# Recognition of an anthozoan Ma-like protein by a minibinder

An aspartate flanked by leucine and valine side chains marks the binding site on the paraneoplastic antigen Ma-like C-terminal domain-containing protein from Anthozoa. Its partner here is a 65-residue minibinder. All structures are computed, and every statement about binding rests on an assessment of those models, with nothing measured.

Target sequence: MTKDQPSTSATSNGPQGPMFTSHFPVPTSMNTKGDQVNNWEFFKQQWCDYEIATGLESGSDKVRMATLRSVMGKDCLQILLNLKLSEEQRDNVDECLKALESYFKPKRNVVYERYIFNTCTQSTDETIDGYVNRLRKHAATCEFGVLTDELIRDRLVLGIREESTKLRLLKEDKLDLNKALNICRSNEIASSQLKAISQDNKTGKEEVRVIQKTRNKTRNNK

Starting binder: SSSSNGIRPVSLAILALEMLEHLRKKGKMSDEEVRRDIREVRAALAADDRKRLKRIAERLLRANQ

The aspartate, target D154, hydrogen-bonds to binder S11 and to the backbone of binder R8. The binder's N-terminal loop runs past target R153, V157 and L175, while helices 1 and 3 cover target L158, L167 and L170. Each mutant is built on, and compared with, the working design, meaning the best so far.

## 1. Tyrosine at position 6

The first mutation is G to Y at position 6, where the loop backbone hydrogen-bonds to target R153. Predicted affinity rises, and this mutant becomes the working design. Y6 keeps the bond and lies against target D173 and K174, so the gain probably comes from covering surface that glycine cannot reach.

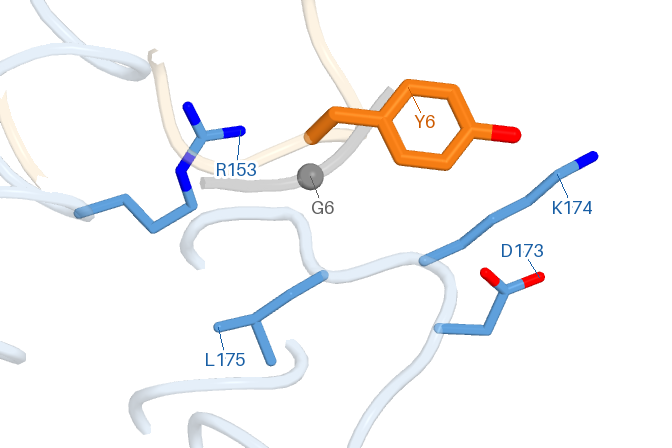
G to Y at position 6, with the old residue gray, the new one orange and target R153, D173, K174 and L175 blue. Each close-up shows one of several predicted models, with close polar atoms joined by dashes; only those that persist from model to model count as bonds in the text.

## 2. Tryptophan at position 7

Mutating I to W at position 7 enlarges a loop residue that rests on target V157 and L175. Predicted binding is far weaker. No reliable bound arrangement emerges, which suggests that the indole is too large for this spot.

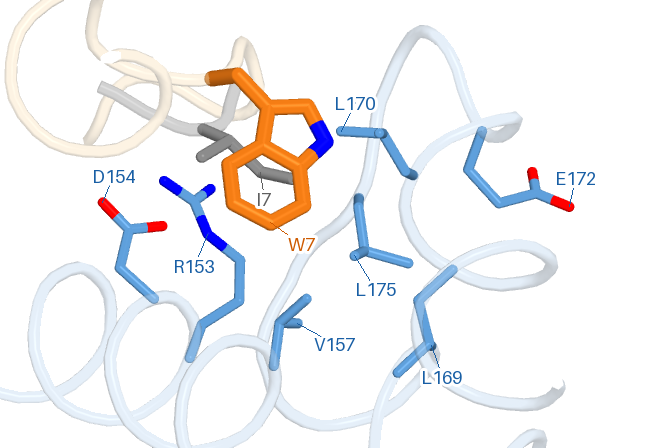
I to W at position 7, with target residues including V157, L170 and L175.

## 3. Methionine at position 12

In helix 1, L to M at position 12 alters a side chain that only grazes target L170. The mutation is predicted to be deleterious. Methionine makes the same marginal contact and binder R8 gains one with target E150, so the contacts leave the loss unexplained.

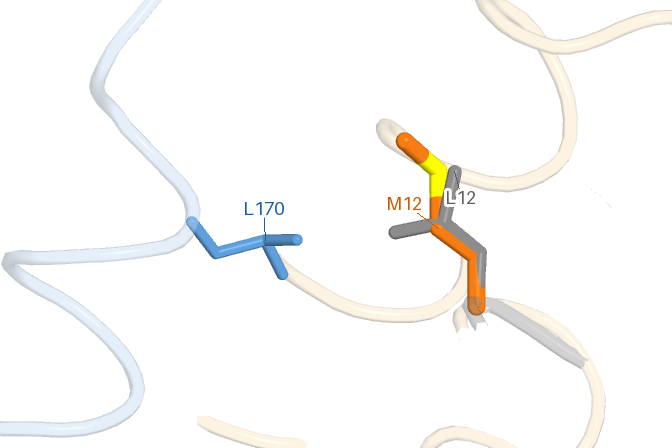
L to M at position 12 near target L170, with the old binder laid onto the new pose.

## 4. Tryptophan at position 5

Binder N5 touches target K174 and pairs its loop backbone with that of target L175. With N to W at position 5, the modelled interaction gets weaker. Tryptophan retains both contacts and also reaches target D176, and nothing among these accounts for the decline.

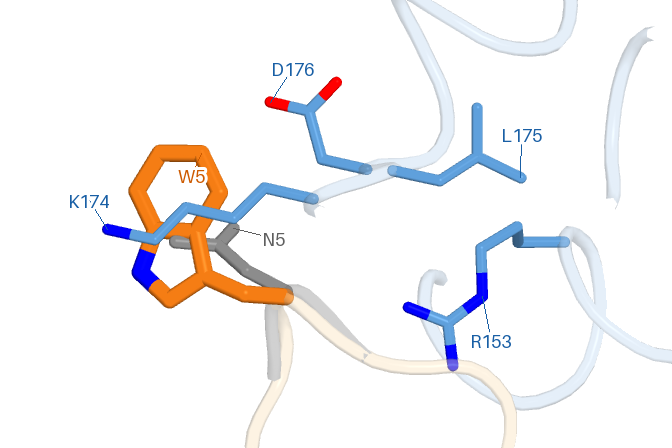
N to W at position 5, with target R153, K174, L175 and D176.

## 5. Aromatics at positions 5 and 7

This mutant combines N to Y at position 5, beside target K174 and L175, with I to W at position 7, against target V157 and L175. Predicted affinity falls sharply, and the binder cannot be placed with confidence. W7 has this effect alone, so little can be inferred about Y5.

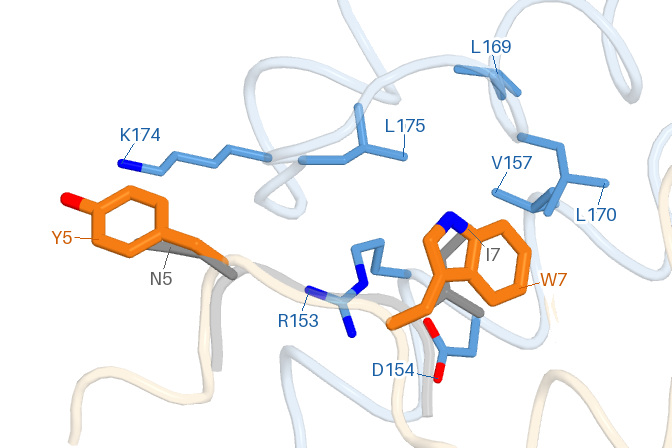
N to Y at position 5 and I to W at position 7, with target residues including V157, K174 and L175.

## 6. Positions 5 and 12

N to W at position 5, beside target K174 and L175, is paired with L to V at position 12, at the fringe of target L170. Together they are predicted to diminish binding. W5 keeps the asparagine's contacts, and binder R8 forms a salt bridge with target D154. Target L170 now meets binder V12 and I7 but loses L15. Since W5 is unfavorable alone, this rearrangement apparently fails to compensate for it.

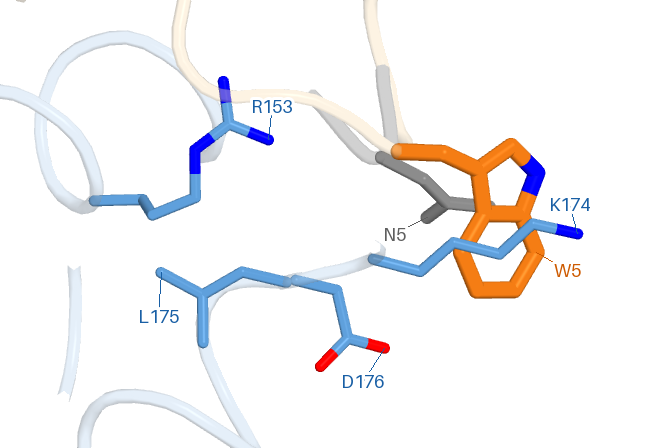
N to W at position 5 in the double mutant, with target R153, K174, L175 and D176.

## 7. Serine at position 6

Y to S at position 6 removes the ring lying against target D173 and K174. Predicted binding is weaker. Serine, like glycine, offers only the backbone bond to target R153, supporting the idea that the ring's packing matters.

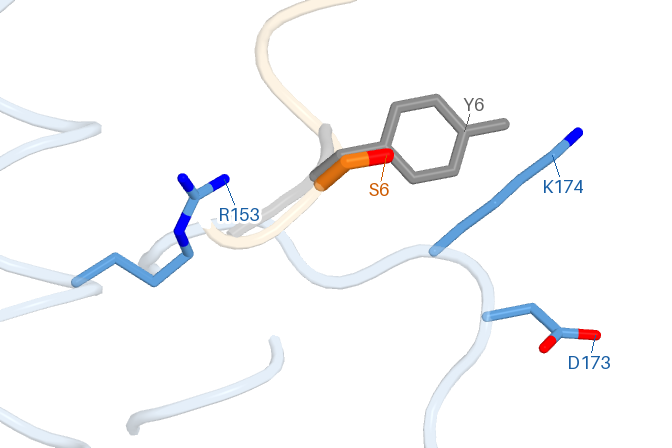
Y to S at position 6, with target R153, D173 and K174.

## 8. Lysine at position 22

H to K at position 22 changes a helix 1 residue that has no consistent target partner. The mutation is predicted to boost binding, and K22 joins Y6 in the working design. The long, positively charged side chain forms a salt bridge with target E163, the likely source of the gain.

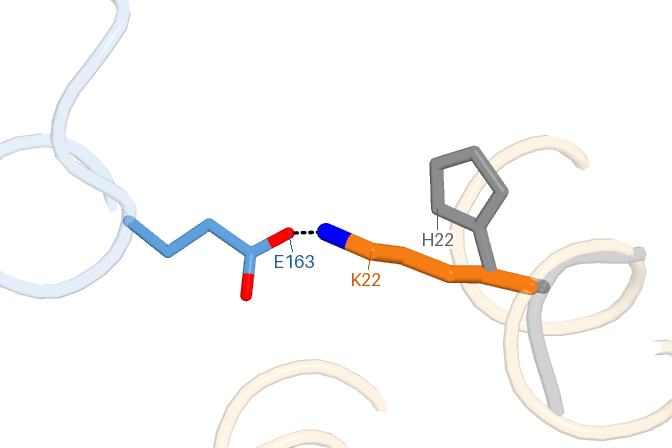
H to K at position 22, with target E163.

## 9. Positions 6 and 58

Y to G at position 6, beside target D173 and K174, accompanies E to I at position 58, where helix 3 meets target L167 and L170. The modelled interaction gets much weaker. I58 still touches both leucines, but the ring contacts vanish, binder K54 stops packing against target L170, and binder R62 leaves target L167. Losing tyrosine probably contributes, while isoleucine's share is unresolved.

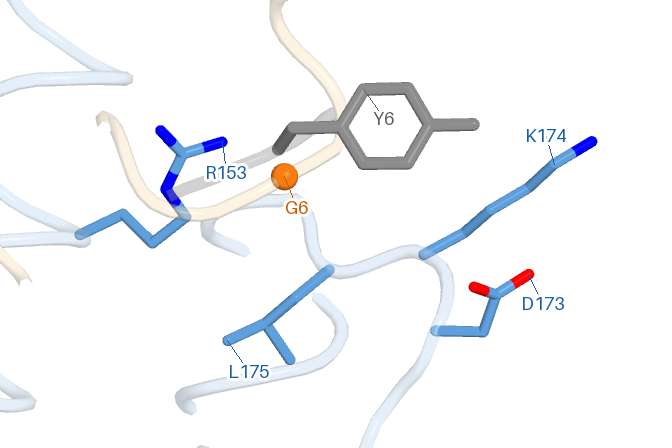
Y to G at position 6, with target R153, D173, K174 and L175.

## 10. Proline at position 7

I to P at position 7 puts a rigid ring where isoleucine contacts target V157 and L175. Predicted affinity falls. Proline holds only L175, and binder Y6 shifts from target D173 and K174 to L170. The constrained backbone seems to reshape the loop at the expense of its packing.

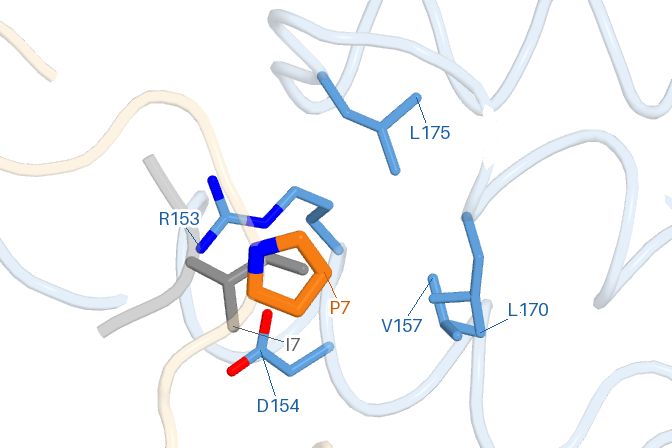
I to P at position 7, with target residues including V157, L170 and L175.

## 11. Positions 8 and 64

R to V at position 8 replaces a loop residue touching target L151, while N to D at position 64 alters a helix 3 residue that skims target E163. The pair is predicted to be strongly deleterious. V8 keeps the backbone bond to target D154 but trades L151 for E150, and D64 puts negative charge near E163. Altered packing, repulsion or both could be responsible.

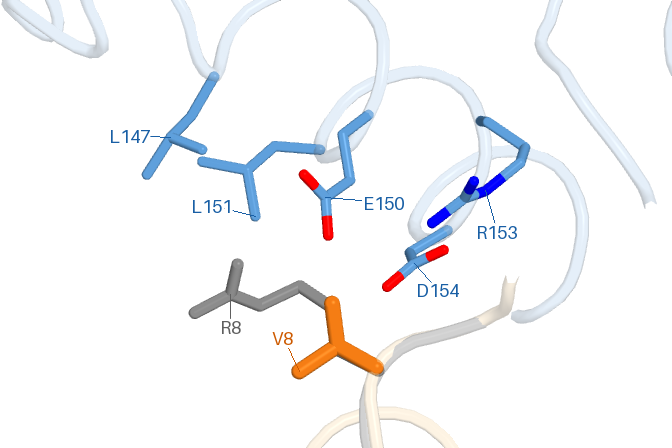
R to V at position 8, with target residues including E150, L151 and D154.

## 12. Positions 57 and 62

Helix 3 receives A to M at position 57 and R to F at position 62. The alanine hardly reaches target L170, and the arginine leans on target L167 near the like-charged K171. Predicted binding is much weaker. M57 engages L170, but F62 has no stable partner, and binder R8 and L15 lose target L151 and L170, respectively. These losses plausibly outweigh the added contact, though neither mutation is tested alone.

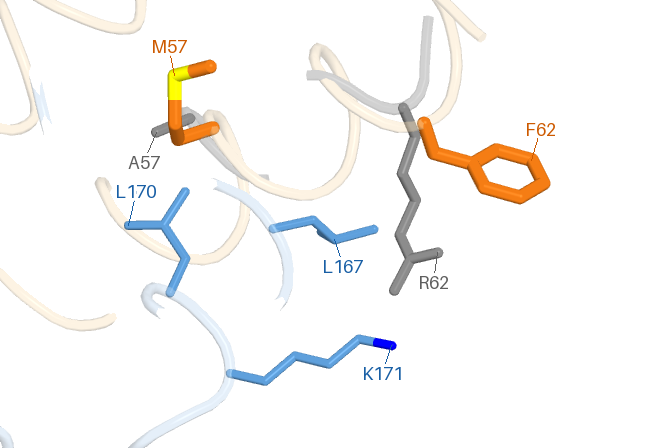
A to M at position 57 and R to F at position 62, with target L167, L170 and K171.

## 13. Tyrosine at position 7

With I to Y at position 7, a phenol replaces the aliphatic group against target V157 and L175. Predicted affinity falls steeply. Y7 keeps both partners, adds target L170 and hydrogen-bonds to the target L169 backbone. However, binder R8 loses target L151, and binder K54 loses its bond to the target E172 backbone. Accommodating the ring appears to disturb the surrounding interface.

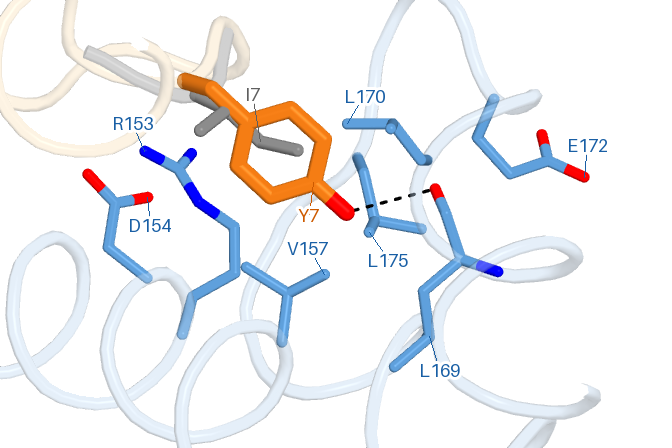
I to Y at position 7, with target residues including V157, L169, L170 and L175.

## 14. Positions 38 and 58

I to K at position 38, a helix 2 site without lasting target contact, comes with E to M at position 58, against target L167 and L170. The modelled interaction gets stronger, and both mutations enter the working design. K38 stays unengaged, whereas M58 covers both leucines and target K171. Binder R62 no longer lies near K171, and binder N64 hydrogen-bonds to target E163, although binder K22 approaches the like-charged target K166. A flexible, nonpolar methionine plausibly suits this patch, but its effect cannot be separated from that of K38.

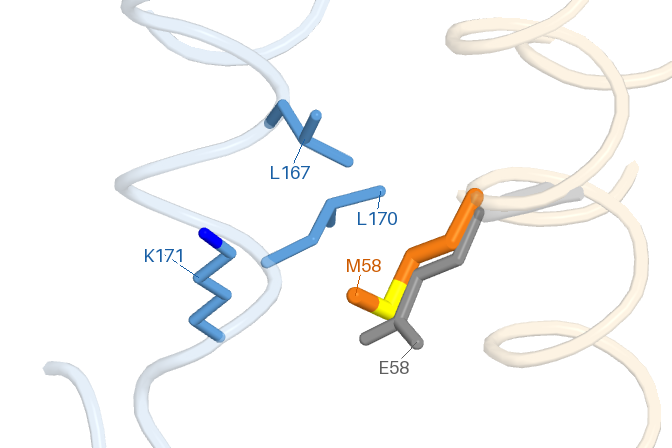
E to M at position 58, with target L167, L170 and K171.

## 15. Valine at position 7

I to V at position 7 trims one carbon from the side chain on target V157 and L175. The mutation is predicted to be neutral, and the working design keeps isoleucine. Valine only brushes its neighbors, but binder L12 settles onto target L170, perhaps offsetting the looser fit.

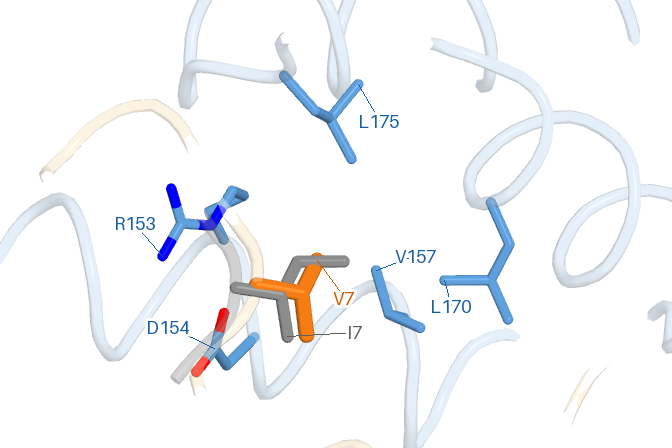
I to V at position 7, with target R153, D154, V157, L170 and L175.

## What the target favors

The best design is mutant 14, carrying Y6, K22, K38 and M58. Its interface is modelled with confidence, and its predicted binding is far stronger than that of the starting binder.

Final binder: SSSSNYIRPVSLAILALEMLEKLRKKGKMSDEEVRRDKREVRAALAADDRKRLKRIAMRLLRANQ

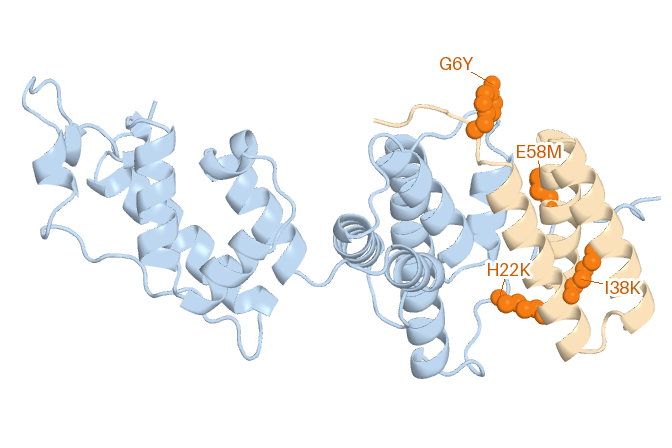
The final complex, with the target pale blue, the binder pale orange and side chains that differ from the start as orange spheres.

The predictions favor a loop whose backbone hydrogen-bonds to target R153, D154 and L175, supported by binder S11 at D154. Within that loop, position 6 prefers tyrosine against target D173 and K174, and position 7 a compact, branched residue, isoleucine or valine, near target V157 and L175.

On the helices, the favored design sets nonpolar I14 and L15 against target L158, and M58 and L61 over the patch around target L167 and L170. Binder K22 supplies a positive partner for target E163, while binder K54 bonds to the target backbone at L170 and E172.

The models disfavor large aromatics or proline at position 7, glycine or serine at 6, tryptophan at 5 and methionine at 12. Replacing binder R8 or R62, enlarging A57, or placing an acid near target E163 also looks risky, though that evidence comes only from double mutants.